Side-chain changes in a minibinder against a DsbD N-terminal domain

A strand cysteine, followed in sequence by a tyrosine and a proline, distinguished the binding site on the target, a thiol:disulfide interchange protein DsbD N-terminal domain-containing protein from Bacteroidota. All structures and binding outcomes described here were computed, with no affinity measurements behind them.

Target sequence: MQSFILFYLLFFFSISNFSQSPVTWKVSFQKNENIISFDAKIDNNWHLYAVELPSPNQGPLPTKFHFNSSNNFSLIGKIQEQKPQIKYDENFGVKIAYFENKTTFKQKIGIHKDCLQISGFIEYMTCNDKTCYPYKFEFKTMINPPN

Starting sequence of the 94-residue minibinder: YEEQRAANNAETQQAIAVHPSIMEQVDGSPNASADEIRAIIGKIEALMAFIEPLIAKTEALPEPNDQDKRNIQALNVFLIVLKKAKKELEERLQ

Backbone model:
Amino acid sequence: MQSFILFYLLFFFSISNFSQSPVTWKVSFQKNENIISFDAKIDNNWHLYAVELPSPNQGPLPTKFHFNSSNNFSLIGKIQEQKPQIKYDENFGVKIAYFENKTTFKQKIGIHKDCLQISGFIEYMTCNDKTCYPYKFEFKTMINPPN
Amino acid sequence: YEEQRAANNAETQQAIAVHPSIMEQVDGSPNASADEIRAIIGKIEALMAFIEPLIAKTEALPEPNDQDKRNIQALNVFLIVLKKAKKELEERLQ
């Protein structure tokens, strides 16, 4: 019985195309401020959800940042995000908080001796008026060692 | 339980991979024949029949981790989207 379900889904996979994300990320390091900036460009008619949601366990997934740990840097405070739009979404039955067009997230860091790069990934979900998709974006940014 | 968690994660990735193909067919269907609409509904029903027990199996894990919770939330979003699409297609067959 599990074989029939898996076989049926493999049949669907033979006609599937991988969907590219409607969000384009640019990651940069702001040396003078010790801030990693994550610039999101969001395609028309798509929403990117905030890190902090009014109902974080219901509806579209919140954006979540993961930093690979290292003794060479530390995170200072939480991800800073711009003010999202908030509205009630009847399809999900909850308030949502989201961005359109573009937004920037920032993480302040403490740089220790010999830190050359910081890496991690962003988990996020995007929706338009018809559907939603979850994505994962892996990032790496170069850091100069502190003096 | 770790074998079941790994299987649940793999099945969730299968659903994530298939979902866009089905929704692209829904989006491309404004002039579809009745037979084409019925075929798309059949694919929606098959994906929902895969997702519903997957949610139940993931909820049954005794110590859900963050990934289990995110999987359940994403799969529930897919069910809401698929149910809405199915209802709209069925109305076109009236």
């Amino acid at each position: 019985m599990q074989s029939f379900i898996l076989f049926y889904l493999l049949f669907f996979f033979s006609i599937s195309n991988f969907s590219q994300s409607p969000v384009t990320w640019k990651v940069s390091f702001q040396k003078n401020e010790n801030i990693i900036s994550f610039d999101a460009k969001i395609d028309n008619n798509w929403h990117l959800y905030a890190v902090e949601l009014p109902s974080p366990n219901q509806g579209p997934l919140p954006t979540k940042f993961h930093f690979n740990s290292s003794n060479n840097f530390s995170l200072i405070g939480k991800i800073q995000e711009q003010k999202p739009q908030i509205k009630y979404d009847e399809n999900f039955g909850v308030k949502i908080a989201y961005f359109e067009n573009k937004t920037t997230f920032k993480q302040k860091i403490g740089i220790h001796k010999d830190c050359l790069q910081i890496s991690g990934f962003i988990e996020y979900m995007t929706c338009n008026d018809k559907t939603c998709y979850p994505y994962k974006f892996e990032f790496k940014t170069m850091i100069n060692p502190p003096n | 339980y770790e074998e079941q968690r790994a299987a649940n994660n793999a099945e969730t990735q299968q659903a994530i991979a298939v979902h866009p193909s089905i929704m692209e067919q829904v989006d491309g269907s404004p002039n579809a024949s009745a037979d084409e609409i019925r075929a798309i509904i059949g694919k929606i029903e098959a994906l929902m029949a895969f997702i519903e027990p997957l949610i139940a199996k993931t909820e049954a894990l005794p110590e859900p981790n963050d990934q289990d919770k995110r999987n359940i939330q994403a799969l529930n979003v897919f069910l809401i989207v698929l149910k809405k699409a199915k209802k709209e297609l069925e109305e076109r067959l009236q």

Helix 1 of the binder lay against target T131, Y133 and P134, around that cysteine, C132. Helix 3 met the same stretch and the target loops bearing L61 and F92. Each mutant was made from the current lead, initially the starting design, and compared with it.

Following mutation of Q to S at position 25, the binder was predicted to bind about as strongly as before. Neither side chain at this helix 1 position held a lasting target contact. The binder shifted and its H19 gained a hydrogen bond to the backbone of target C132, but the mutation was not kept.

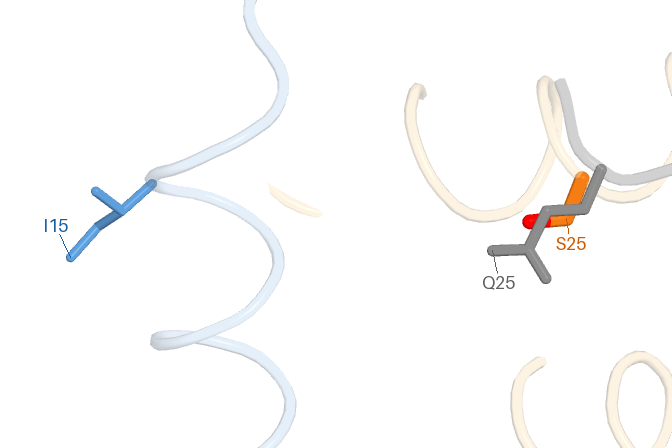
Q to S at position 25 near target I15, with the old side chain gray, the new one orange and target residues blue. Dashes in these pictures mark polar contacts in a single prediction; some don't hold up in repeat predictions, and the text doesn't count them.

Incorporating F to Y at position 78 reduced predicted affinity. Both rings rested against target P134 from helix 3, so the contacts did not explain the loss. The added hydroxyl may have been costly in a largely nonpolar setting.

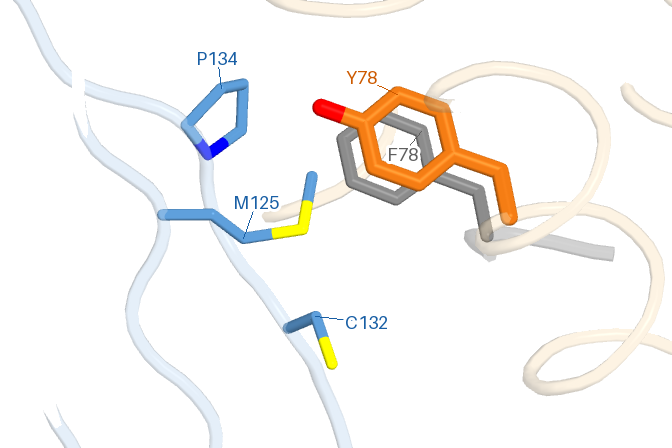
F to Y at position 78, with target M125, C132 and P134.

The mutant combining K to S at position 43 with Q to W at position 73 showed a large loss in predicted affinity. Position 43, in helix 2, had no stable target contact either way. In helix 3, Q73 had hydrogen-bonded to the backbone of target P56 and G59, whereas W73 reached target L53 and P62 but kept only the G59 bond. The bulky ring may have suited this loop poorly, although its effect was not isolated.

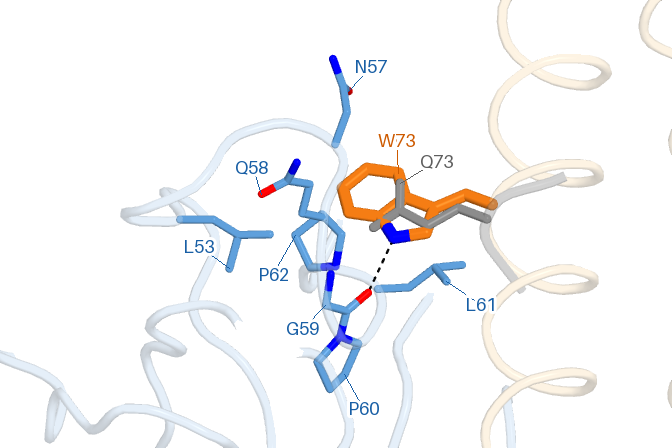
Q to W at position 73, with target L53 and N57 through P62.

Taken together, A to L at position 74 and I to T at position 80 appeared to favor binding in the model, and this mutant became the current lead. Within helix 3, A74 had touched only target L61, while leucine also reached P134, plausibly filling a hydrophobic gap. T80 retained isoleucine's contacts with target N91 and F92. The binder shifted, bringing its I16 against target Y133, with a backbone hydrogen bond, and its V18 against target F11. Neither mutation could be credited alone.

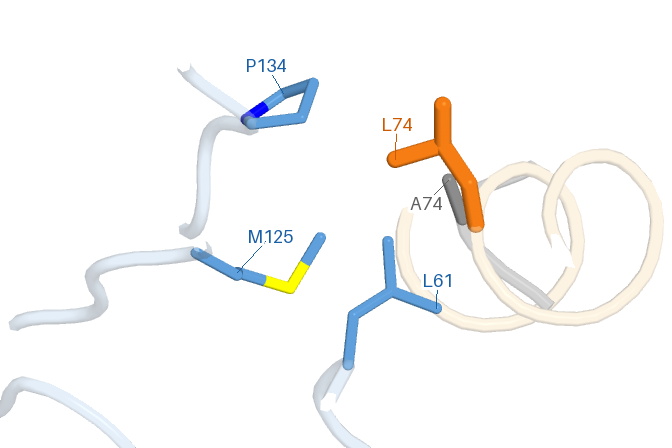
A to L at position 74, with target L61, M125 and P134.

After mutation of V to I at position 77, the binder was predicted to bind far more weakly. This helix 3 valine sat among target G59, F92, M125 and C132. Isoleucine added target P60, but binder V18, Q73 and V81 each lost a contact, suggesting that the pocket could not take another methyl group without disturbing the interface.

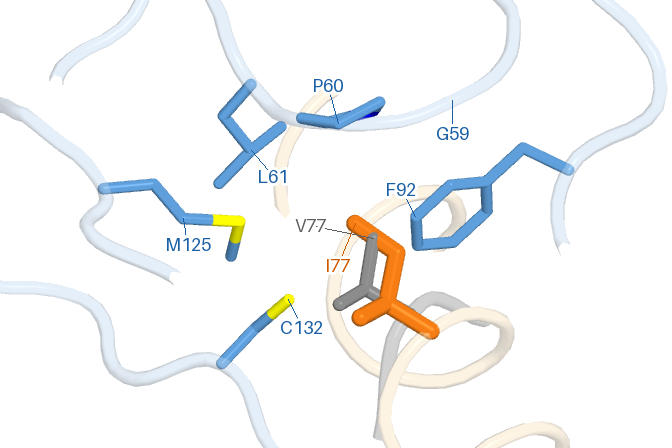
V to I at position 77, with target G59, P60, F92, M125 and C132.

Introducing A to E at position 15 left predicted affinity essentially unaltered. The helix 1 alanine had only grazed target F11, and glutamate found no regular partner, as might be expected at the margin of the site. The lead stayed unchanged.

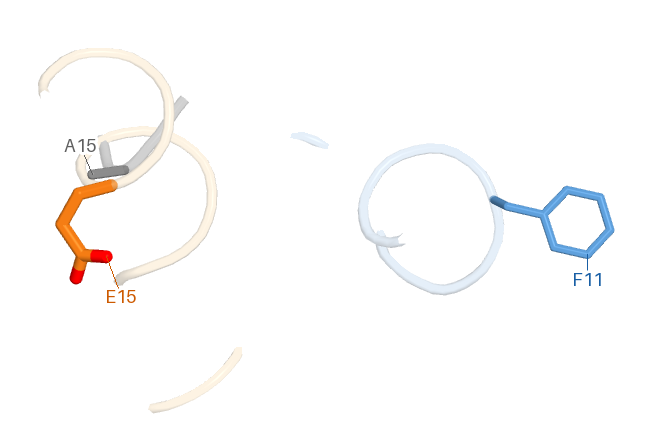
A to E at position 15, with target F11.

The mutant with Q to S at position 73 showed a loss in computed affinity. Serine merely brushed target N57 and L61, apparently too short to make glutamine's hydrogen bonds to the loop backbone. The binder also moved, and its I16 lost hold of target Y133.

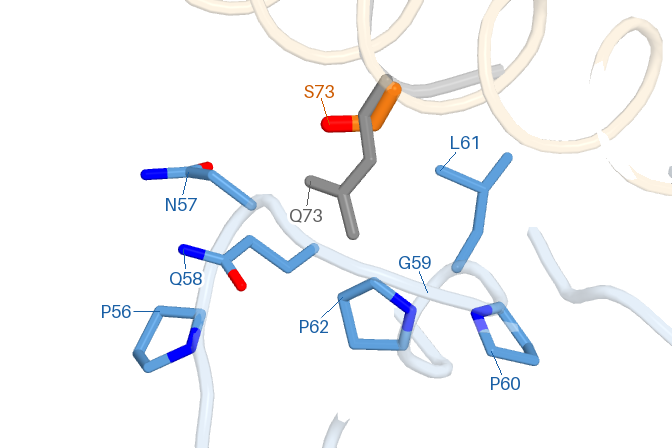
Q to S at position 73, with the target loop from P56 to P62.

As a pair, H to A at position 19 and L to V at position 74 appeared to disfavor binding in the model. Binder H19 had lightly touched target T131, C132 and Y133, and alanine skimmed only Y133. V74 still met target L61 and P134, but binder I16 parted from target Y133 and binder Q73 from target Q58. Either smaller side chain could have loosened the fit.

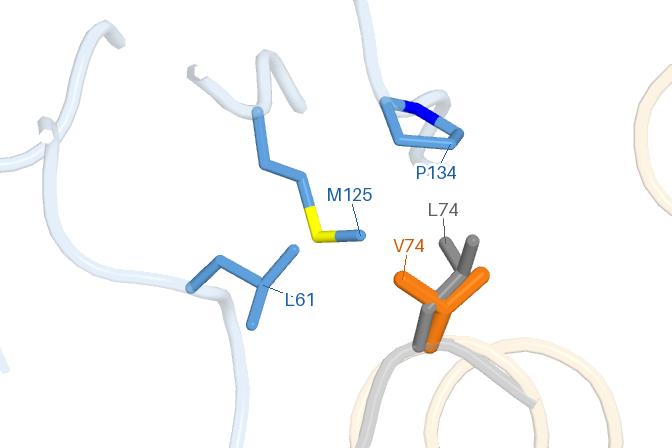
L to V at position 74, with target L61, M125 and P134.

Following M to W at position 23 and E to W at position 88, predicted binding was about as strong as before. In helix 1, W23 added target K130 to methionine's contact with T131, and binder D27 formed a salt bridge with that lysine. In helix 3, W88 lost glutamate's faint contact with it. Binder V18 and V81 also lost contacts, perhaps offsetting the gains, and neither mutation was retained.

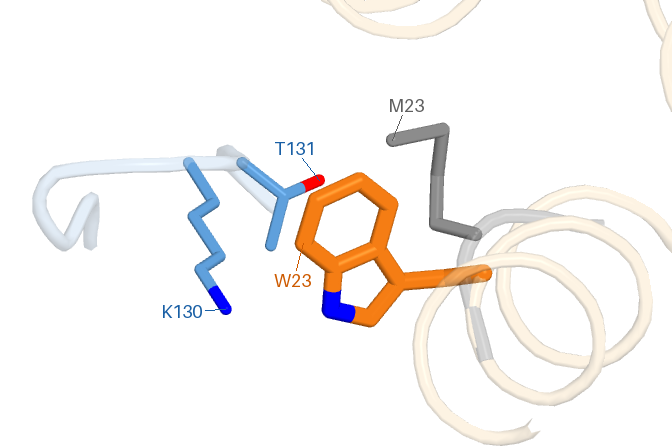
M to W at position 23, with target K130 and T131.

Incorporating R to M at position 70 and V to I at position 81 lowered predicted affinity. Binder R70 had formed a salt bridge with target E123 and a hydrogen bond to the P62 backbone, while methionine kept only the packing against target L61. Further along helix 3, I81 met target T131 and C132 as valine had. The binder shifted, and the missing polar contacts were a plausible cause of the loss, though added bulk at 81 could have contributed.

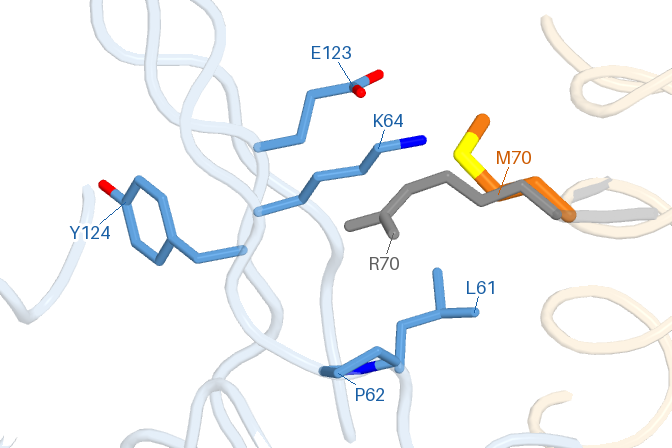
R to M at position 70, with target L61, P62 and E123.

The mutant with Q to E at position 14 showed no appreciable change in predicted affinity and was not adopted. Glutamine had rested on target F11 from helix 1. In the shifted complex neither E14 nor binder V18 did so, suggesting that F11 contributed little.

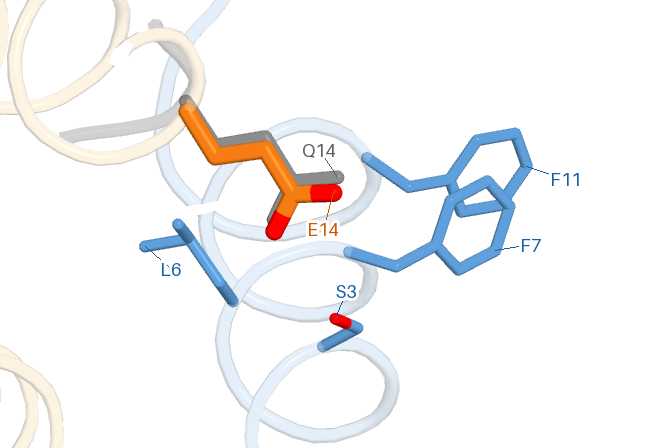
Q to E at position 14, with target S3, L6, F7 and F11.

Taken together, Q to E at position 14 and N to R at position 76 appeared neutral for modelled binding, leaving the lead in place. The binder shifted, and position 14 exchanged target F11 for S3. Position 76 lay in helix 3, yet neither asparagine nor the longer arginine engaged the target consistently.

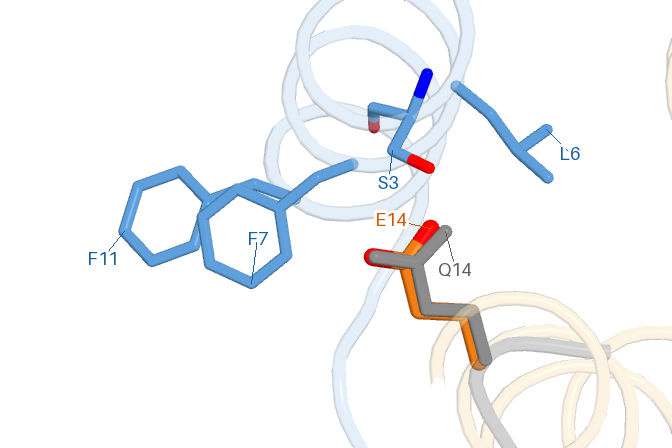
Q to E at position 14 in the double mutant, with target S3, L6, F7 and F11.

After Q to L at position 14 and F to L at position 78, the binder was expected to bind more weakly. L14 touched target L10 in place of F11, while L78 lost the ring's contact with target P134 and scarcely reached C132. Since position 14 had tolerated glutamate, removal of the ring seemed the likelier cause.

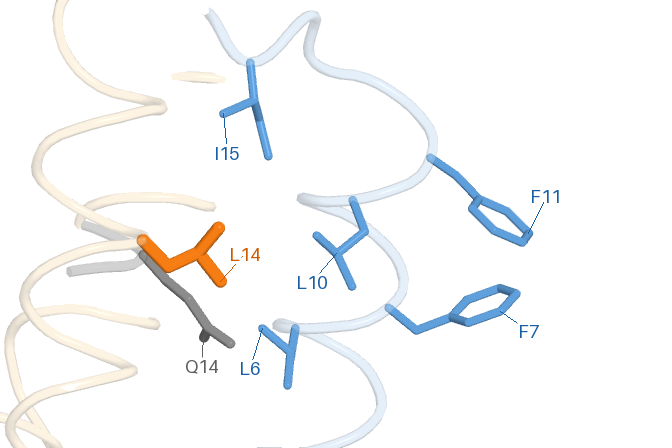
Q to L at position 14, with target L6, F7, L10, F11 and I15.

Introducing F to Y at position 78 with E to Q at position 88 reduced computed affinity. Y78 stayed against target P134, and position 88 gave up only a marginal contact with target K130. Binder I16 separated from target Y133, and binder V81 from target C132. The outcome agreed with the earlier result for tyrosine alone.

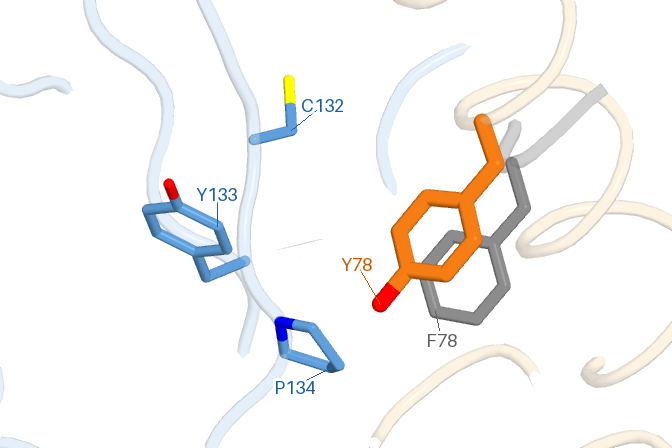
F to Y at position 78, with target C132, Y133 and P134.

The mutant with M to Y at position 23 showed about the same predicted affinity and was set aside. Tyrosine kept the contact with target T131, added K130 and hydrogen-bonded to N128. As with tryptophan, reaching further into this polar loop brought no evident benefit, possibly because water already satisfied it.

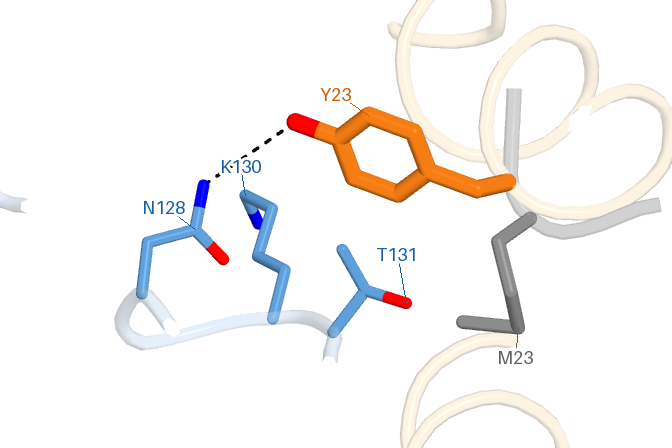
M to Y at position 23, with target N128, K130 and T131.

In combination, L to A at position 74 and F to Y at position 78 appeared to disfavor modelled binding strongly. Y78 still touched target P134, but A74 reached only L61, and binder I16 and V81 again lost contacts. The drop exceeded those of the other Y78 mutants, supporting the inference that leucine's span from target L61 to P134 mattered.

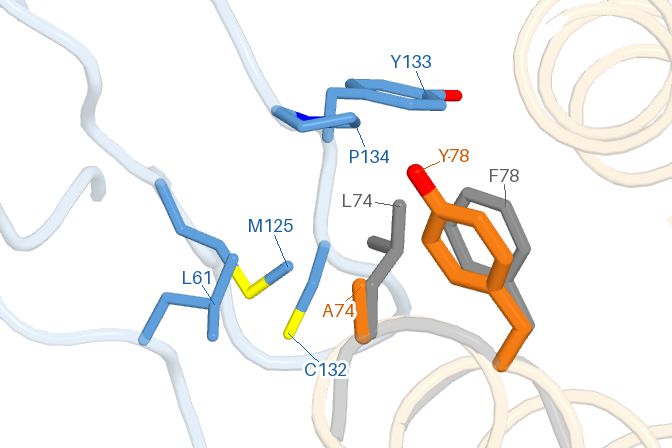
L to A at position 74 and F to Y at position 78, with target L61, M125 and C132 through P134.

Following mutation of P to R at position 20, the binder was predicted to bind more strongly, and this mutant became the current lead. The helix 1 proline had lain against target F18 and Y133. Arginine extended along target S19, Y133 and Y135 and hydrogen-bonded to S19 and Y135, which proline's side chain could not do. As the binder shifted, its H19 and M23 replaced its I16 against target Y133. The new hydrogen bonds probably helped, as removing a proline from a helix may have.

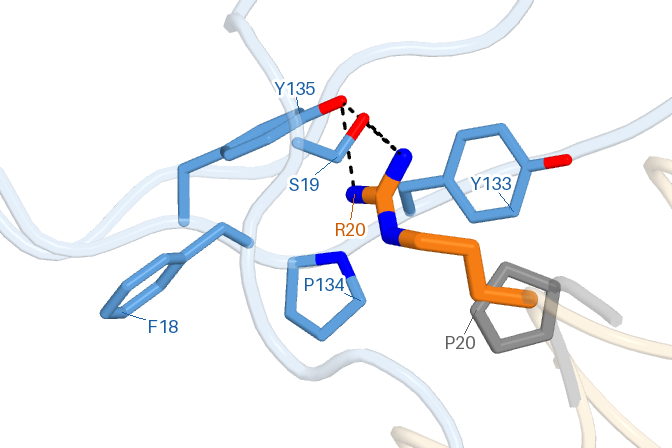
P to R at position 20, with target F18, S19, Y133 and Y135.

Incorporating S to E at position 21 did not appreciably alter predicted affinity, and the mutation was not kept. This helix 1 serine had grazed target I15, whereas glutamate held no persistent contact. Binder R20 lost its hydrogen bond to target S19, suggesting that this particular bond was dispensable.

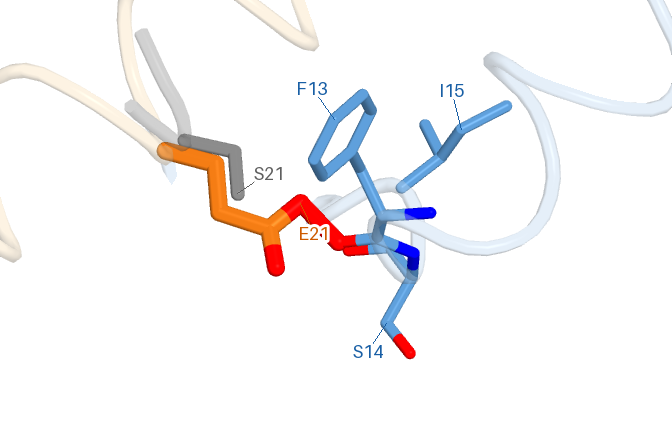
S to E at position 21, with target F13, S14 and I15.

The best design overall carried P to R at position 20, A to L at position 74 and I to T at position 80. It was predicted to bind far better than the starting design, and its interface was modelled with confidence.

Final sequence: YEEQRAANNAETQQAIAVHRSIMEQVDGSPNASADEIRAIIGKIEALMAFIEPLIAKTEALPEPNDQDKRNIQLLNVFLTVLKKAKKELEERLQ

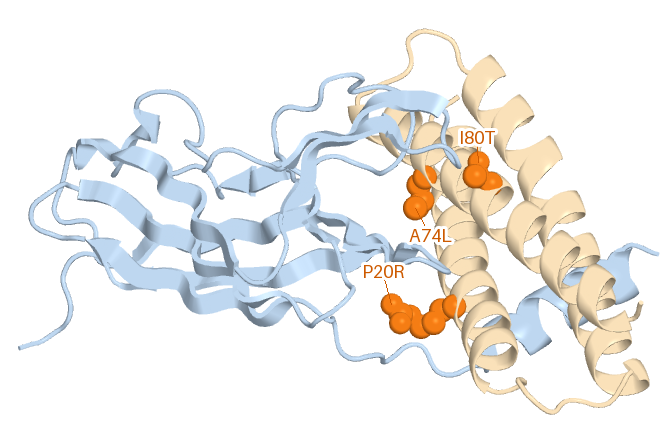
The final complex, with the target pale blue, the binder pale orange and the side chains that differ from the start as orange spheres.

The predictions favored a closely fitted nonpolar core on binder helix 3: leucine at 74 spanning target L61 and P134, a compact valine at 77 among target G59, F92, M125 and C132, and phenylalanine at 78 against target P134. Beside it, they favored long polar side chains, with Q73 bonding to the target loop backbone and, less certainly, R70 reaching target P62 and E123. Binder T80 and V81 completed this face, though neither position was varied alone. On helix 1, arginine was preferred to proline at 20, facing target Y133 and Y135, while the mutations at 14, 15, 21, 23 and 25 offered no predicted gain. The choices to avoid were isoleucine at 77, tyrosine at 78 and serine at 73. Double mutants also argued against leucine at 78, tryptophan at 73, methionine at 70 and shorter side chains at 74.